# Reading a Minibinder's Interface with a Peroxiredoxin

Let's begin with the surface our binder covers: the start of a helix carrying a cysteine, flanked by a greasy patch on one side and a loop with an exposed glutamate on the other. It belongs to a glutathione-dependent peroxiredoxin from a Gammaproteobacteria bacterium.

Here is the target: MKIECEKTMPEGTFTIMTESGPDQISTDELFKNKTVVLVCVPGAYTPTCSVHHLPGYIESTEQFFSKGVNTIAFMAVNDIFVMNAWGNDQGAGDKVMMLADGNGEYVEKLGLEMDARNFGMGTRGQRFAIVIKNGIVKHIAVEEPGEFNVTKATSILESI

And here is our starting binder, 63 residues with three helices: QEINPDQTLEEFFEVIFNFYVEKLDTKDLEKARKILRKHARFLYRLYRRGITSEEEVYEFLLF

Predicted complex (target, then binder):
Amino acid sequence: MKIECEKTMPEGTFTIMTESGPDQISTDELFKNKTVVLVCVPGAYTPTCSVHHLPGYIESTEQFFSKGVNTIAFMAVNDIFVMNAWGNDQGAGDKVMMLADGNGEYVEKLGLEMDARNFGMGTRGQRFAIVIKNGIVKHIAVEEPGEFNVTKATSILESI
Amino acid sequence: QEINPDQTLEEFFEVIFNFYVEKLDTKDLEKARKILRKHARFLYRLYRRGITSEEEVYEFLLF
């Protein structure tokens, strides 16, 4: 079943990079008693992810935090080494948390997979953004193929 | 502004770049050109080999 407004986010884990190396963060740790904007992209270093999407959120960080968002997180079906490198190259720093869904298990639980095999990328996540309050979906935006509008930082800011 | 299999790589790149900057209203053209050039040869080869359609080339650009 595809995730939708007023549903509880599925339980799961992501891989993050810490000062001590790779580690896991659970959905409880990520979502409980927090307002989170979770953004998924087809992959780190891909064209629009790098030109527009992640930079837009990094630039809008203060606006999100002033509206009560505790965490902006980017996820993709990539391993944590790729996600961490991309976040560093983009200057995510304390502004955007990078989450690896390396086996695609979390995006599958959301029902938002995308077949990218023709590009040598296997099964990936669709481009989406979800506003989550205490584990409950308050807003969800999923891009149609070949579009980039509803998941932009500016669009999500209007939903909060 | 269509891609086709008879184009050179540079002709192909200019078509997809012009499409991209217009569709996304891209402001930093130098950054976009630098990033998109990294992907152009890969997309060009996939397209000419028949692995991806024209639609899939444009879909990838929005990744």
């Amino acid at each position: 079943m595809k995730i939708e407004c007023e549903k509880t986010m599925p339980e799961g884990t992501f891989t993050i990079m810490t000062e001590s190396g790779p580690d896991q963060i659970s959905t409880d740790e990520l979502f409980k008693n927090k307002t989170v904007v979770l953004v998924c992209v087809p992959g780190a270093y891909t064209p629009t992810c790098s030109v527009h999407h992640l930079p837009g959120y990094i630039e809008s960080t203060e606006q999100f935090f002033s509206k009560g968002v505790n965490t902006i997180a980017f996820m993709a079906v990539n391993d944590i080494f790729v996600m961490n490198a991309w976040g560093n190259d983009q200057g995510a720093g304390d502004k955007v948390m990078m989450l690896a869904d390396g086996n695609g298990e979390y995006v599958e639980k959301l029902g938002l997979e995308m077949d990218a095999r023709n590009f040598g990328m296997g099964t990936r996540g669709q481009r989406f953004a979800i506003v989550i309050k205490n584990g409950i979906v308050k807003h969800i935006a999923v891009e149609e193929p070949g579009e980039f509008n509803v998941t932009k930082a500016t669009s999500i800011l209007e939903s909060i | 502004q269509e891609i086709n299999p008879d184009q050179t790589l540079e002709e192909f790149f200019e078509v997809i770049f012009n499409f991209y900057v217009e569709k996304l209203d891209t402001k930093d053209l130098e950054k976009a050109r630098k990033i998109l050039r990294k992907h152009a040869r890969f997309l060009y080869r996939l397209y000419r080999r028949g692995i991806t359609s024209e639609e899939e080339v444009y879909e990838f650009l929005l990744f």

Every structure and every shift in binding you'll meet is a computed prediction, with no measurement to confirm it. Each variant is built on, and compared with, the best design so far, which I'll call the baseline.

## 1. Leu61Met

In the binder's third helix, Leu61 hydrogen-bonds through its backbone to the target's Thr48. Leu61Met versus the baseline: predicted to be equivalent, so leucine stays.

Methionine makes the same bond, as you might expect when the main chain does the work.

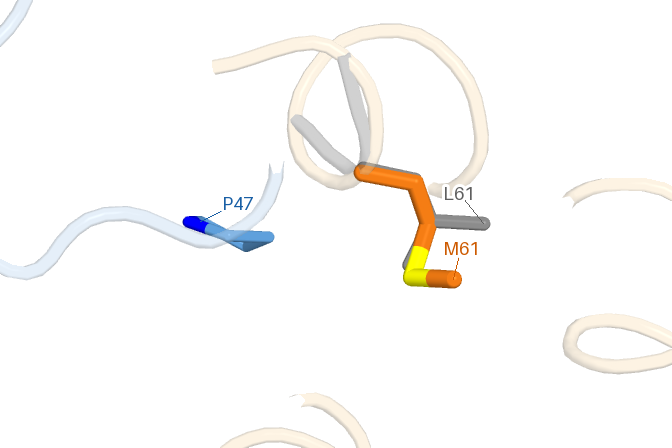
Leu61Met beside the target's Pro47, with the old side chain gray, the new one orange and target residues blue. In every panel, a dashed line is a polar contact in that particular model; only those that persist from model to model count as bonds in the text.

## 2. Lys23Leu

Lys23, in the binder's first helix, forms a salt bridge with the target's Glu147. From the prediction, I'd call Lys23Leu a heavy loser for binding.

Leucine only grazes the target's Gly146, Glu147 and Phe148, and the binder's Tyr20 and His39 lose hydrogen bonds. Leaving the glutamate without its positive partner is the likely cost.

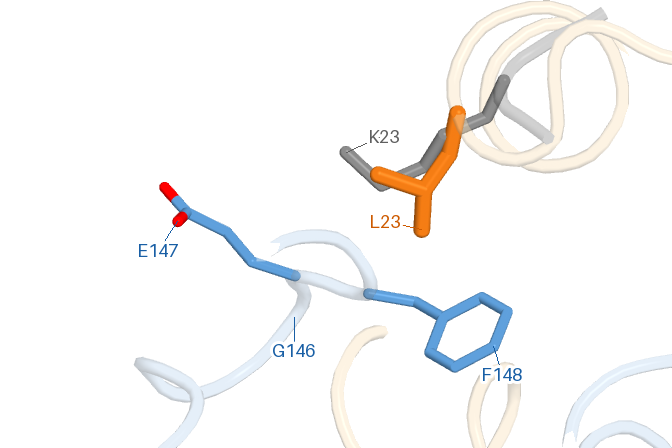
Lys23Leu with the target's Gly146, Glu147 and Phe148.

## 3. Leu62Met

Near the binder's tip, Leu62 rests against the target's Gly146 while its backbone bonds to Arg127. Introduced here, Leu62Met is a predicted improvement for binding, and becomes our baseline.

Methionine keeps those same contacts, so they don't explain the gain.

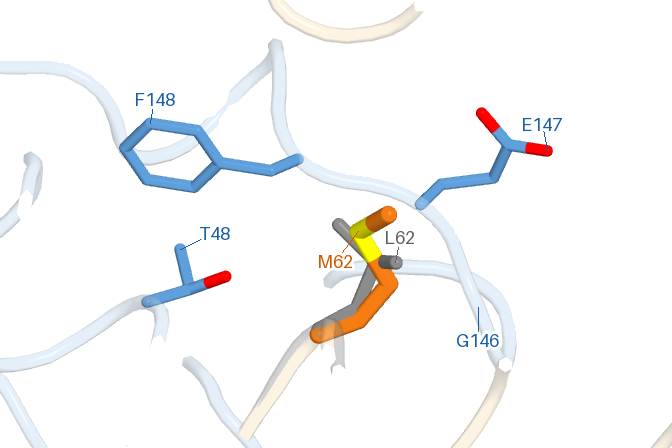
Leu62Met with the target's Thr48, Gly146, Glu147 and Phe148.

## 4. Tyr20Phe

Tyr20, on the binder's first helix, hydrogen-bonds to the target's Thr48 and leans on both it and His52. Tyr20Phe versus the baseline: stronger in the prediction, so we carry it forward.

The hydrogen bond goes, but the ring now also meets the target's Pro47 and Val51. Without a hydroxyl to accommodate, it probably settles better against these nonpolar residues.

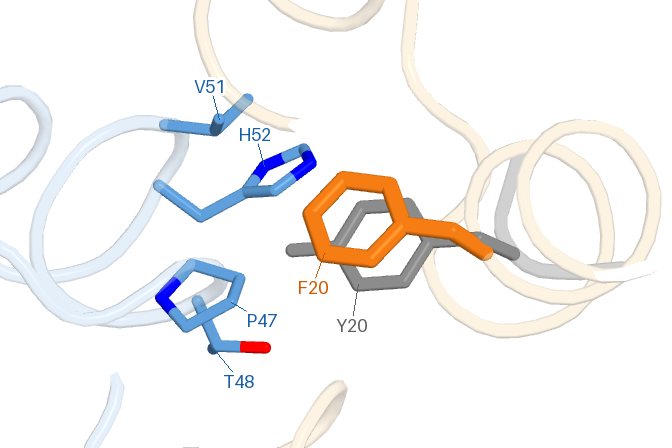
Tyr20Phe with the target's Pro47, Thr48, Val51 and His52.

## 5. Glu56Asp

In the binder's third helix, Glu56 hydrogen-bonds to the target's Asn118 and lies against Phe119. I'd call Glu56Asp neutral for predicted binding, and we keep glutamate.

The shorter aspartate still touches Phe119 but drops the bond, which suggests that bond contributes little.

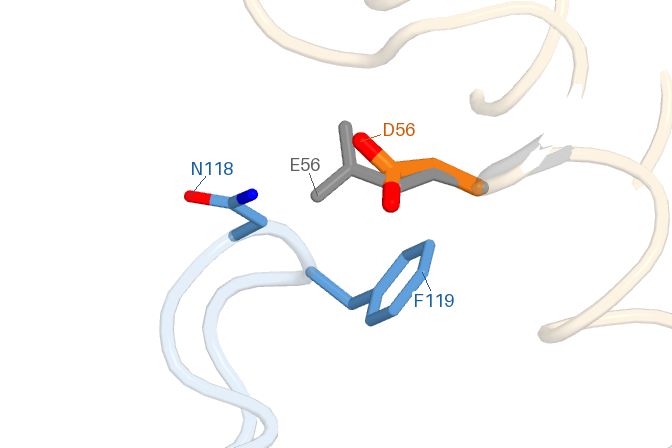
Glu56Asp with the target's Asn118 and Phe119.

## 6. Phe20Ser/Leu46Tyr/Glu56Val/Phe60Trp

The binder's Phe20 covers the target's Pro47, Thr48, Val51 and His52. Leu46 brushes Asn118, Glu56 meets Asn118 and Phe119, and Phe60 sits against Pro47, Phe119 and Met121. Introduced together, these mutations are a large predicted setback.

Ser20 and Tyr46 make no lasting contact, Val56 retains only Phe119, and Trp60 keeps its predecessor's partners. I suspect the missing ring at position 20, but this variant can't isolate it.

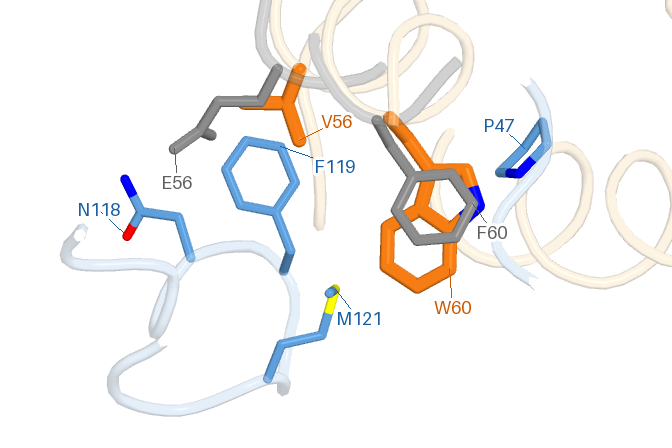
Phe60Trp and Glu56Val with the target's Pro47, Asn118, Phe119 and Met121.

## 7. Phe63Ser

The binder ends in Phe63, which nestles among the target's Pro42, Thr46, Met114, Phe119 and Met121, with backbone bonds to Thr46, Cys49 and Arg127. Phe63Ser versus the baseline: predicted to be far weaker.

Serine preserves those bonds, but of the ring's neighbors it rests only against Pro42. The binder's Phe20 and Thr26 also let go of the target's His52. Backbone bonding apparently can't compensate for an emptied hydrophobic pocket.

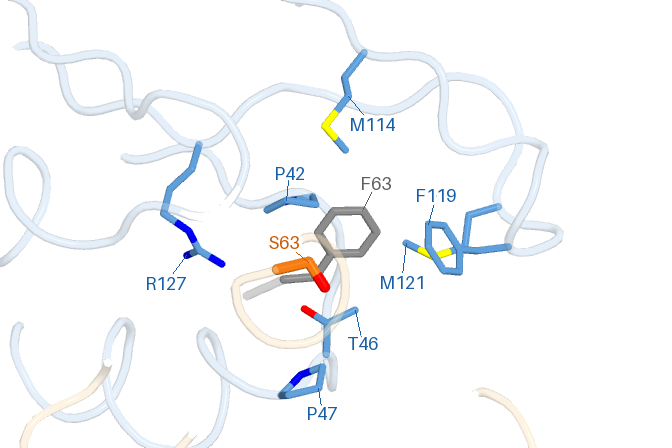
Phe63Ser with the target's Pro42, Thr46, Met114, Phe119, Met121 and Arg127.

## 8. Thr52Val

The binder's Thr52 sits in a loop, against the target's Asn118 and Phe119. Going by the model, I'd call Thr52Val neutral for binding, so threonine remains.

Valine has nearly the same shape and touches the same residues, so the hydroxyl seems dispensable.

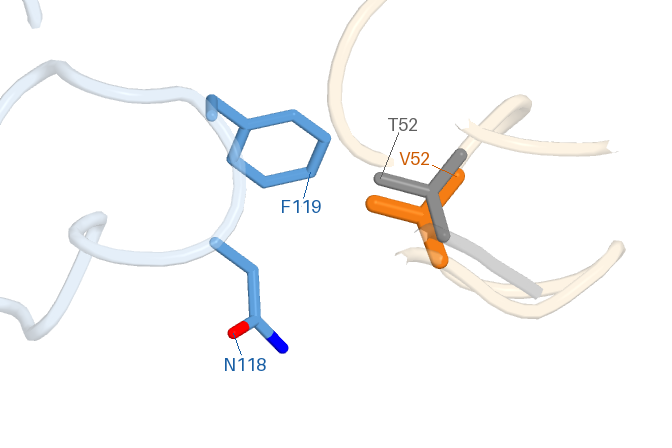
Thr52Val with the target's Asn118 and Phe119.

## 9. Ile35Phe

From the binder's second helix, Ile35 contacts the target's Ser50 and Val51. In this binder, Ile35Phe is a predicted setback.

Phenylalanine reaches the same partners. The ring may be too bulky for this spot, though the contacts alone don't show that.

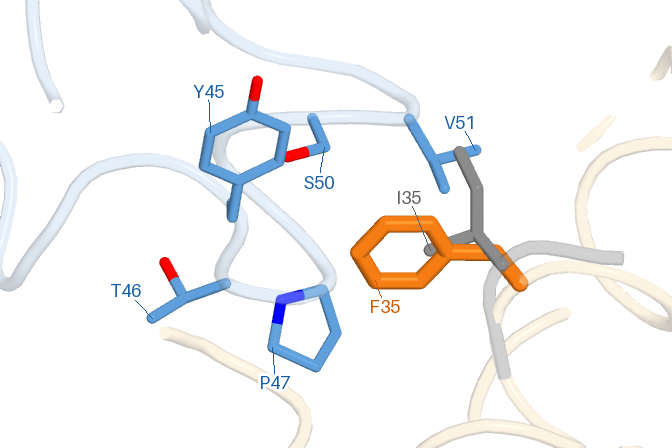
Ile35Phe with the target's Pro47, Ser50 and Val51.

## 10. Leu24Val

Back on the binder's first helix, Leu24 touches the target's Thr48, His52 and Phe148. Leu24Val versus the baseline: much weaker, as computed.

Valine falls short of Phe148, and the binder's Phe20 and Thr26 lose hold of His52. Leucine's reach probably helps seat this whole corner.

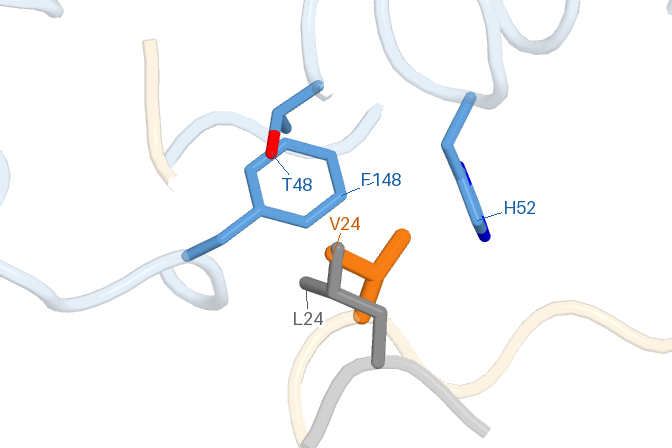
Leu24Val with the target's Thr48, His52 and Phe148.

## 11. Leu36Phe

Leu36, in the binder's second helix, only skims the target's Pro47. I'd call Leu36Phe a predicted loser for binding.

The ring gets no better purchase on Pro47. Crowding within the binder is possible, but the contacts offer no explanation.

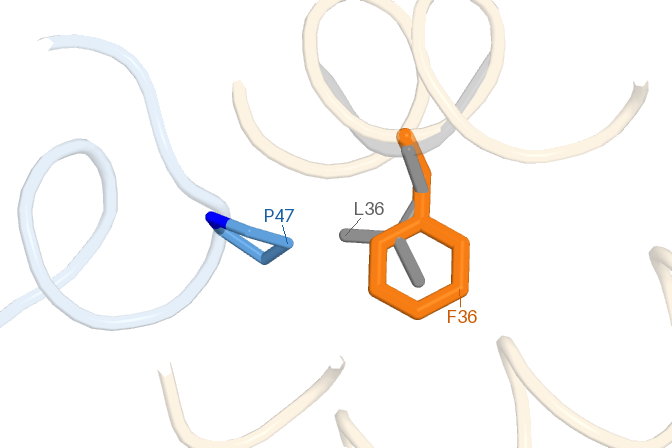
Leu36Phe beside the target's Pro47.

## 12. Glu56Leu

We return to the binder's Glu56, bonded to the target's Asn118 and touching Phe119. Introduced here, Glu56Leu is a neutral change for modelled binding, and the baseline stands.

Leucine lies against both residues without the hydrogen bond. Taken with aspartate, this suggests that neither the bond nor the charge is essential.

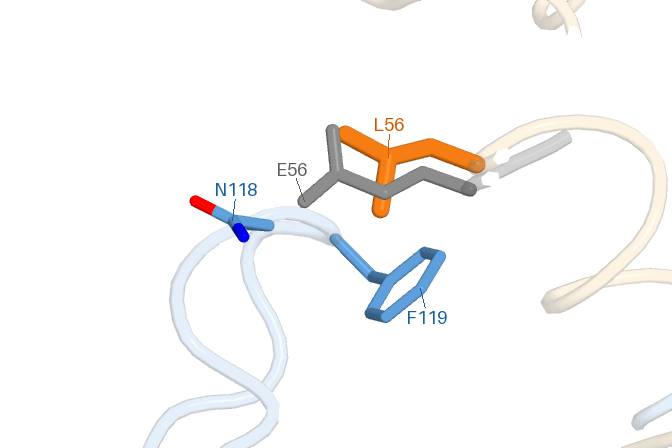
Glu56Leu with the target's Asn118 and Phe119.

## 13. Leu24Glu

Recall that the binder's Leu24 spans the target's Thr48, His52 and Phe148. Leu24Glu versus the baseline: predicted to be weaker.

Glutamate reaches His52 and Phe148 but loses Thr48, and puts a charge where a greasy group sat. Alongside valine, it suggests this site wants both length and nonpolar character.

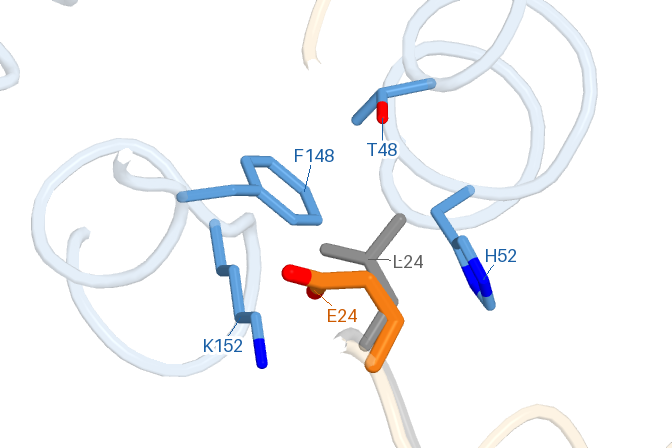
Leu24Glu with the target's Thr48, His52, Phe148 and Lys152.

## 14. Lys23Trp/Thr26Arg/Leu36Tyr/Phe60Leu

The binder's Lys23 pairs with the target's Glu147, and Thr26, in a loop, hydrogen-bonds to His52. Leu36 grazes Pro47, while Phe60 meets Pro47, Phe119 and Met121. On the prediction, I'd call this set a major loser.

Trp23 trades the salt bridge for contact with His52 and Phe148, and Arg26 disengages. Tyr36 bonds to His52 and touches Pro47 and Val51, while Leu60 retains only Phe119. The binder's Phe20 also loses much of its footing. The lost salt bridge echoes Lys23Leu, but we can't apportion blame.

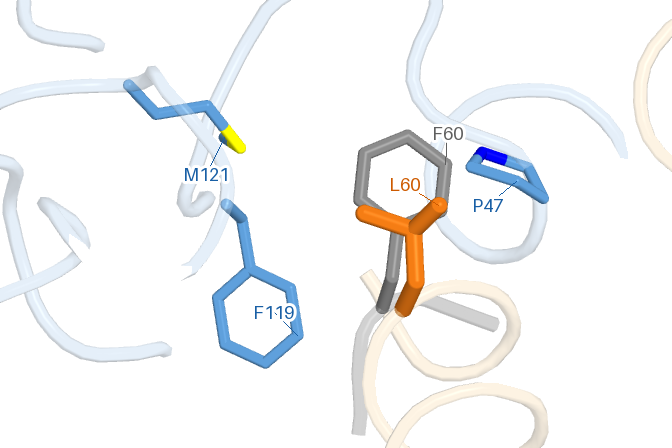
Phe60Leu with the target's Pro47, Phe119 and Met121.

## 15. Glu30Ala

Glu30, on the binder's second helix, has no persistent contact with the target. Glu30Ala comes out as a neutral change for predicted binding, and we don't adopt it.

Alanine makes no contact either, consistent with a position outside the interface.

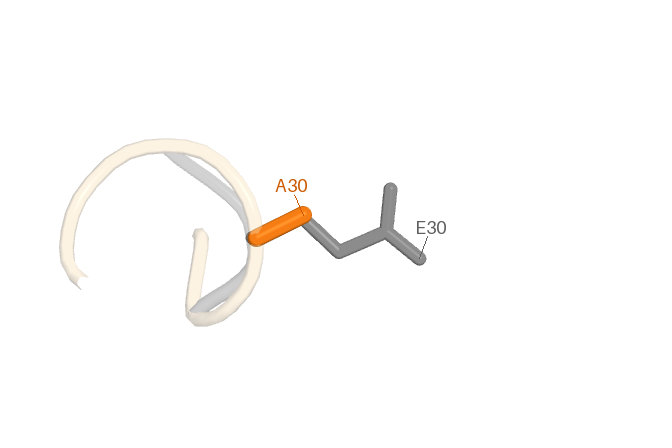
Glu30Ala, with no target residue near enough to be drawn.

## 16. Phe42Trp

Farther along that helix, the binder's Phe42 just brushes the target's Phe119. Phe42Trp versus the baseline: computed to be equivalent, so nothing changes.

Tryptophan makes fuller contact with Phe119, yet extra aromatic surface here seems to buy nothing.

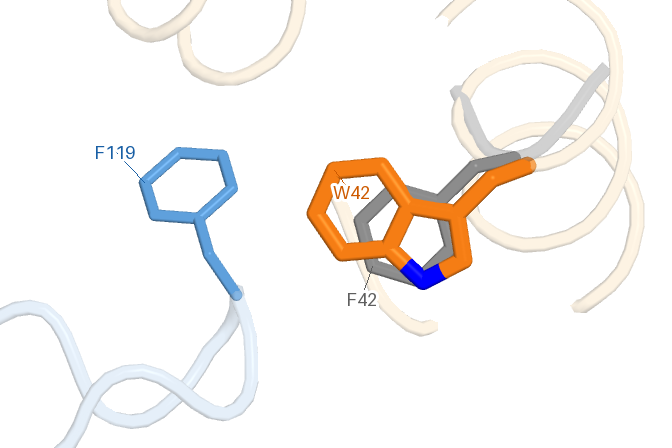
Phe42Trp beside the target's Phe119.

## 17. Met62Ile

The binder's Met62 now lies along the target's Gly146 and Glu147, its backbone bonded to Arg127. I'd call Met62Ile neutral in the prediction, and methionine stays.

Isoleucine preserves all of this. So the earlier gain over leucine probably requires neither sulfur nor an unbranched chain.

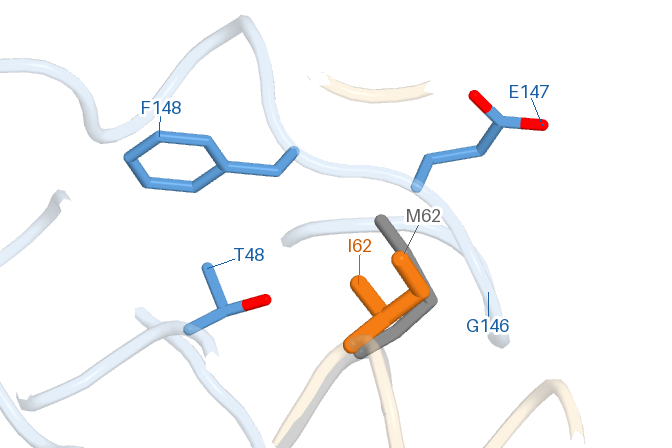
Met62Ile with the target's Thr48, Gly146, Glu147 and Phe148.

## 18. Ile35Val/Lys38Arg/Phe42Ala/Leu46Arg

These all sit on the binder's second helix. Ile35 touches the target's Ser50 and Val51, Lys38 has no steady partner, and Phe42 and Leu46 skim Phe119 and Asn118, respectively. Introduced together, the mutations are a predicted improvement, and give us a new baseline.

Val35 keeps its contacts, while Arg38 and Ala42 stay clear of the target. Arg46 hydrogen-bonds to the backbone of Asn118, and the binder's unchanged Lys31 now bonds to the target's Gln90 and the backbone of Ser50. Smaller side chains may let the helix settle and form these bonds, but no single mutation can claim the credit.

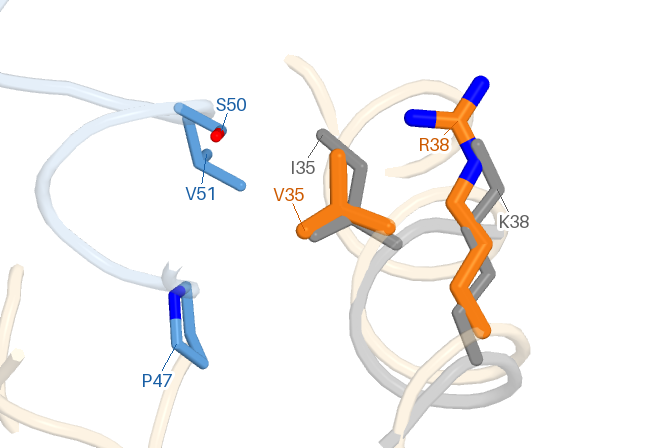
Ile35Val and Lys38Arg with the target's Pro47, Ser50 and Val51.

## 19. Leu24Met/Thr26Val/Glu59Leu/Phe63Gln

The binder's Leu24 touches the target's Thr48, His52 and Phe148, and Thr26 bonds to His52. Glu59, in the third helix, leans on Phe119, and Phe63 fills its pocket. This combination versus the baseline: predicted to be far weaker.

Met24 and Leu59 keep their partners, but Val26 leaves His52 for Val51. Gln63 loses Met114, Met121 and the backbone bond to Cys49. A polar group in that pocket is a plausible culprit, given Phe63Ser, though the other mutations may contribute.

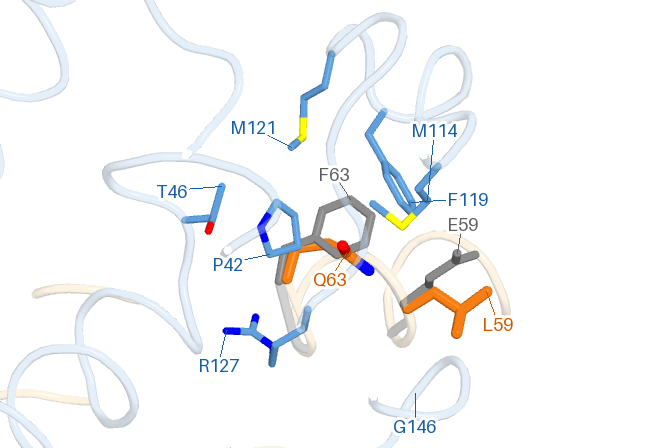
Phe63Gln and Glu59Leu with the target's Pro42, Thr46, Met114, Phe119, Met121 and Arg127.

## What this target wants

Our best design is variant 18, carrying Tyr20Phe/Ile35Val/Lys38Arg/Phe42Ala/Leu46Arg/Leu62Met. It is predicted to bind far better than the starting design, with a confidently modelled interface.

Its sequence is: QEINPDQTLEEFFEVIFNFFVEKLDTKDLEKARKVLRRHARALYRRYRRGITSEEEVYEFLMF

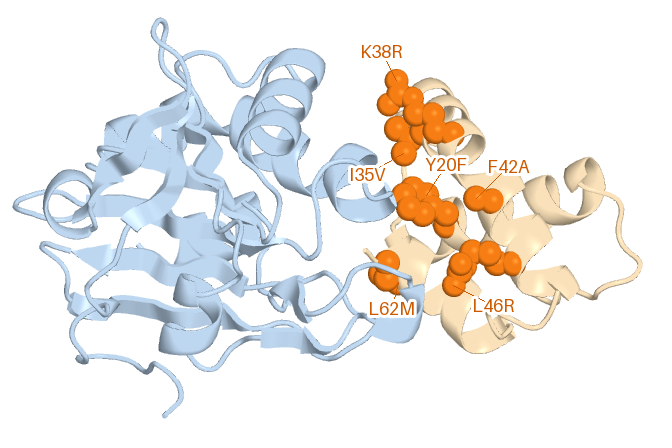
The final complex, with the target pale blue, the binder pale orange and the side chains that differ from the start as orange spheres.

The predictions favor a binder that ends in an aromatic ring, Phe63, filling the pocket lined by the target's Met114, Phe119 and Met121, while the nearby main chain bonds to Thr46, Thr48, Cys49 and Arg127. Just before it, they favor methionine or isoleucine at position 62. On the first helix, they favor phenylalanine at 20 over the target's Pro47 and Val51, a positive lysine at 23 facing Glu147, and a nonpolar residue with leucine's reach at 24, extending to Phe148.

The binder's Thr26 and Phe60 also sit in the interface, but were changed only in combinations. The same caution applies to the favored second helix, with its small side chains at 35 and 42 and arginine at 46. Binder positions 30, 52, 56 and 61 tolerate the single mutations tried.

What the predictions tell us to avoid is a small or polar residue at 63, loss of the charge at 23, a short or acidic side chain at 24, and bulky rings at 35 or 36.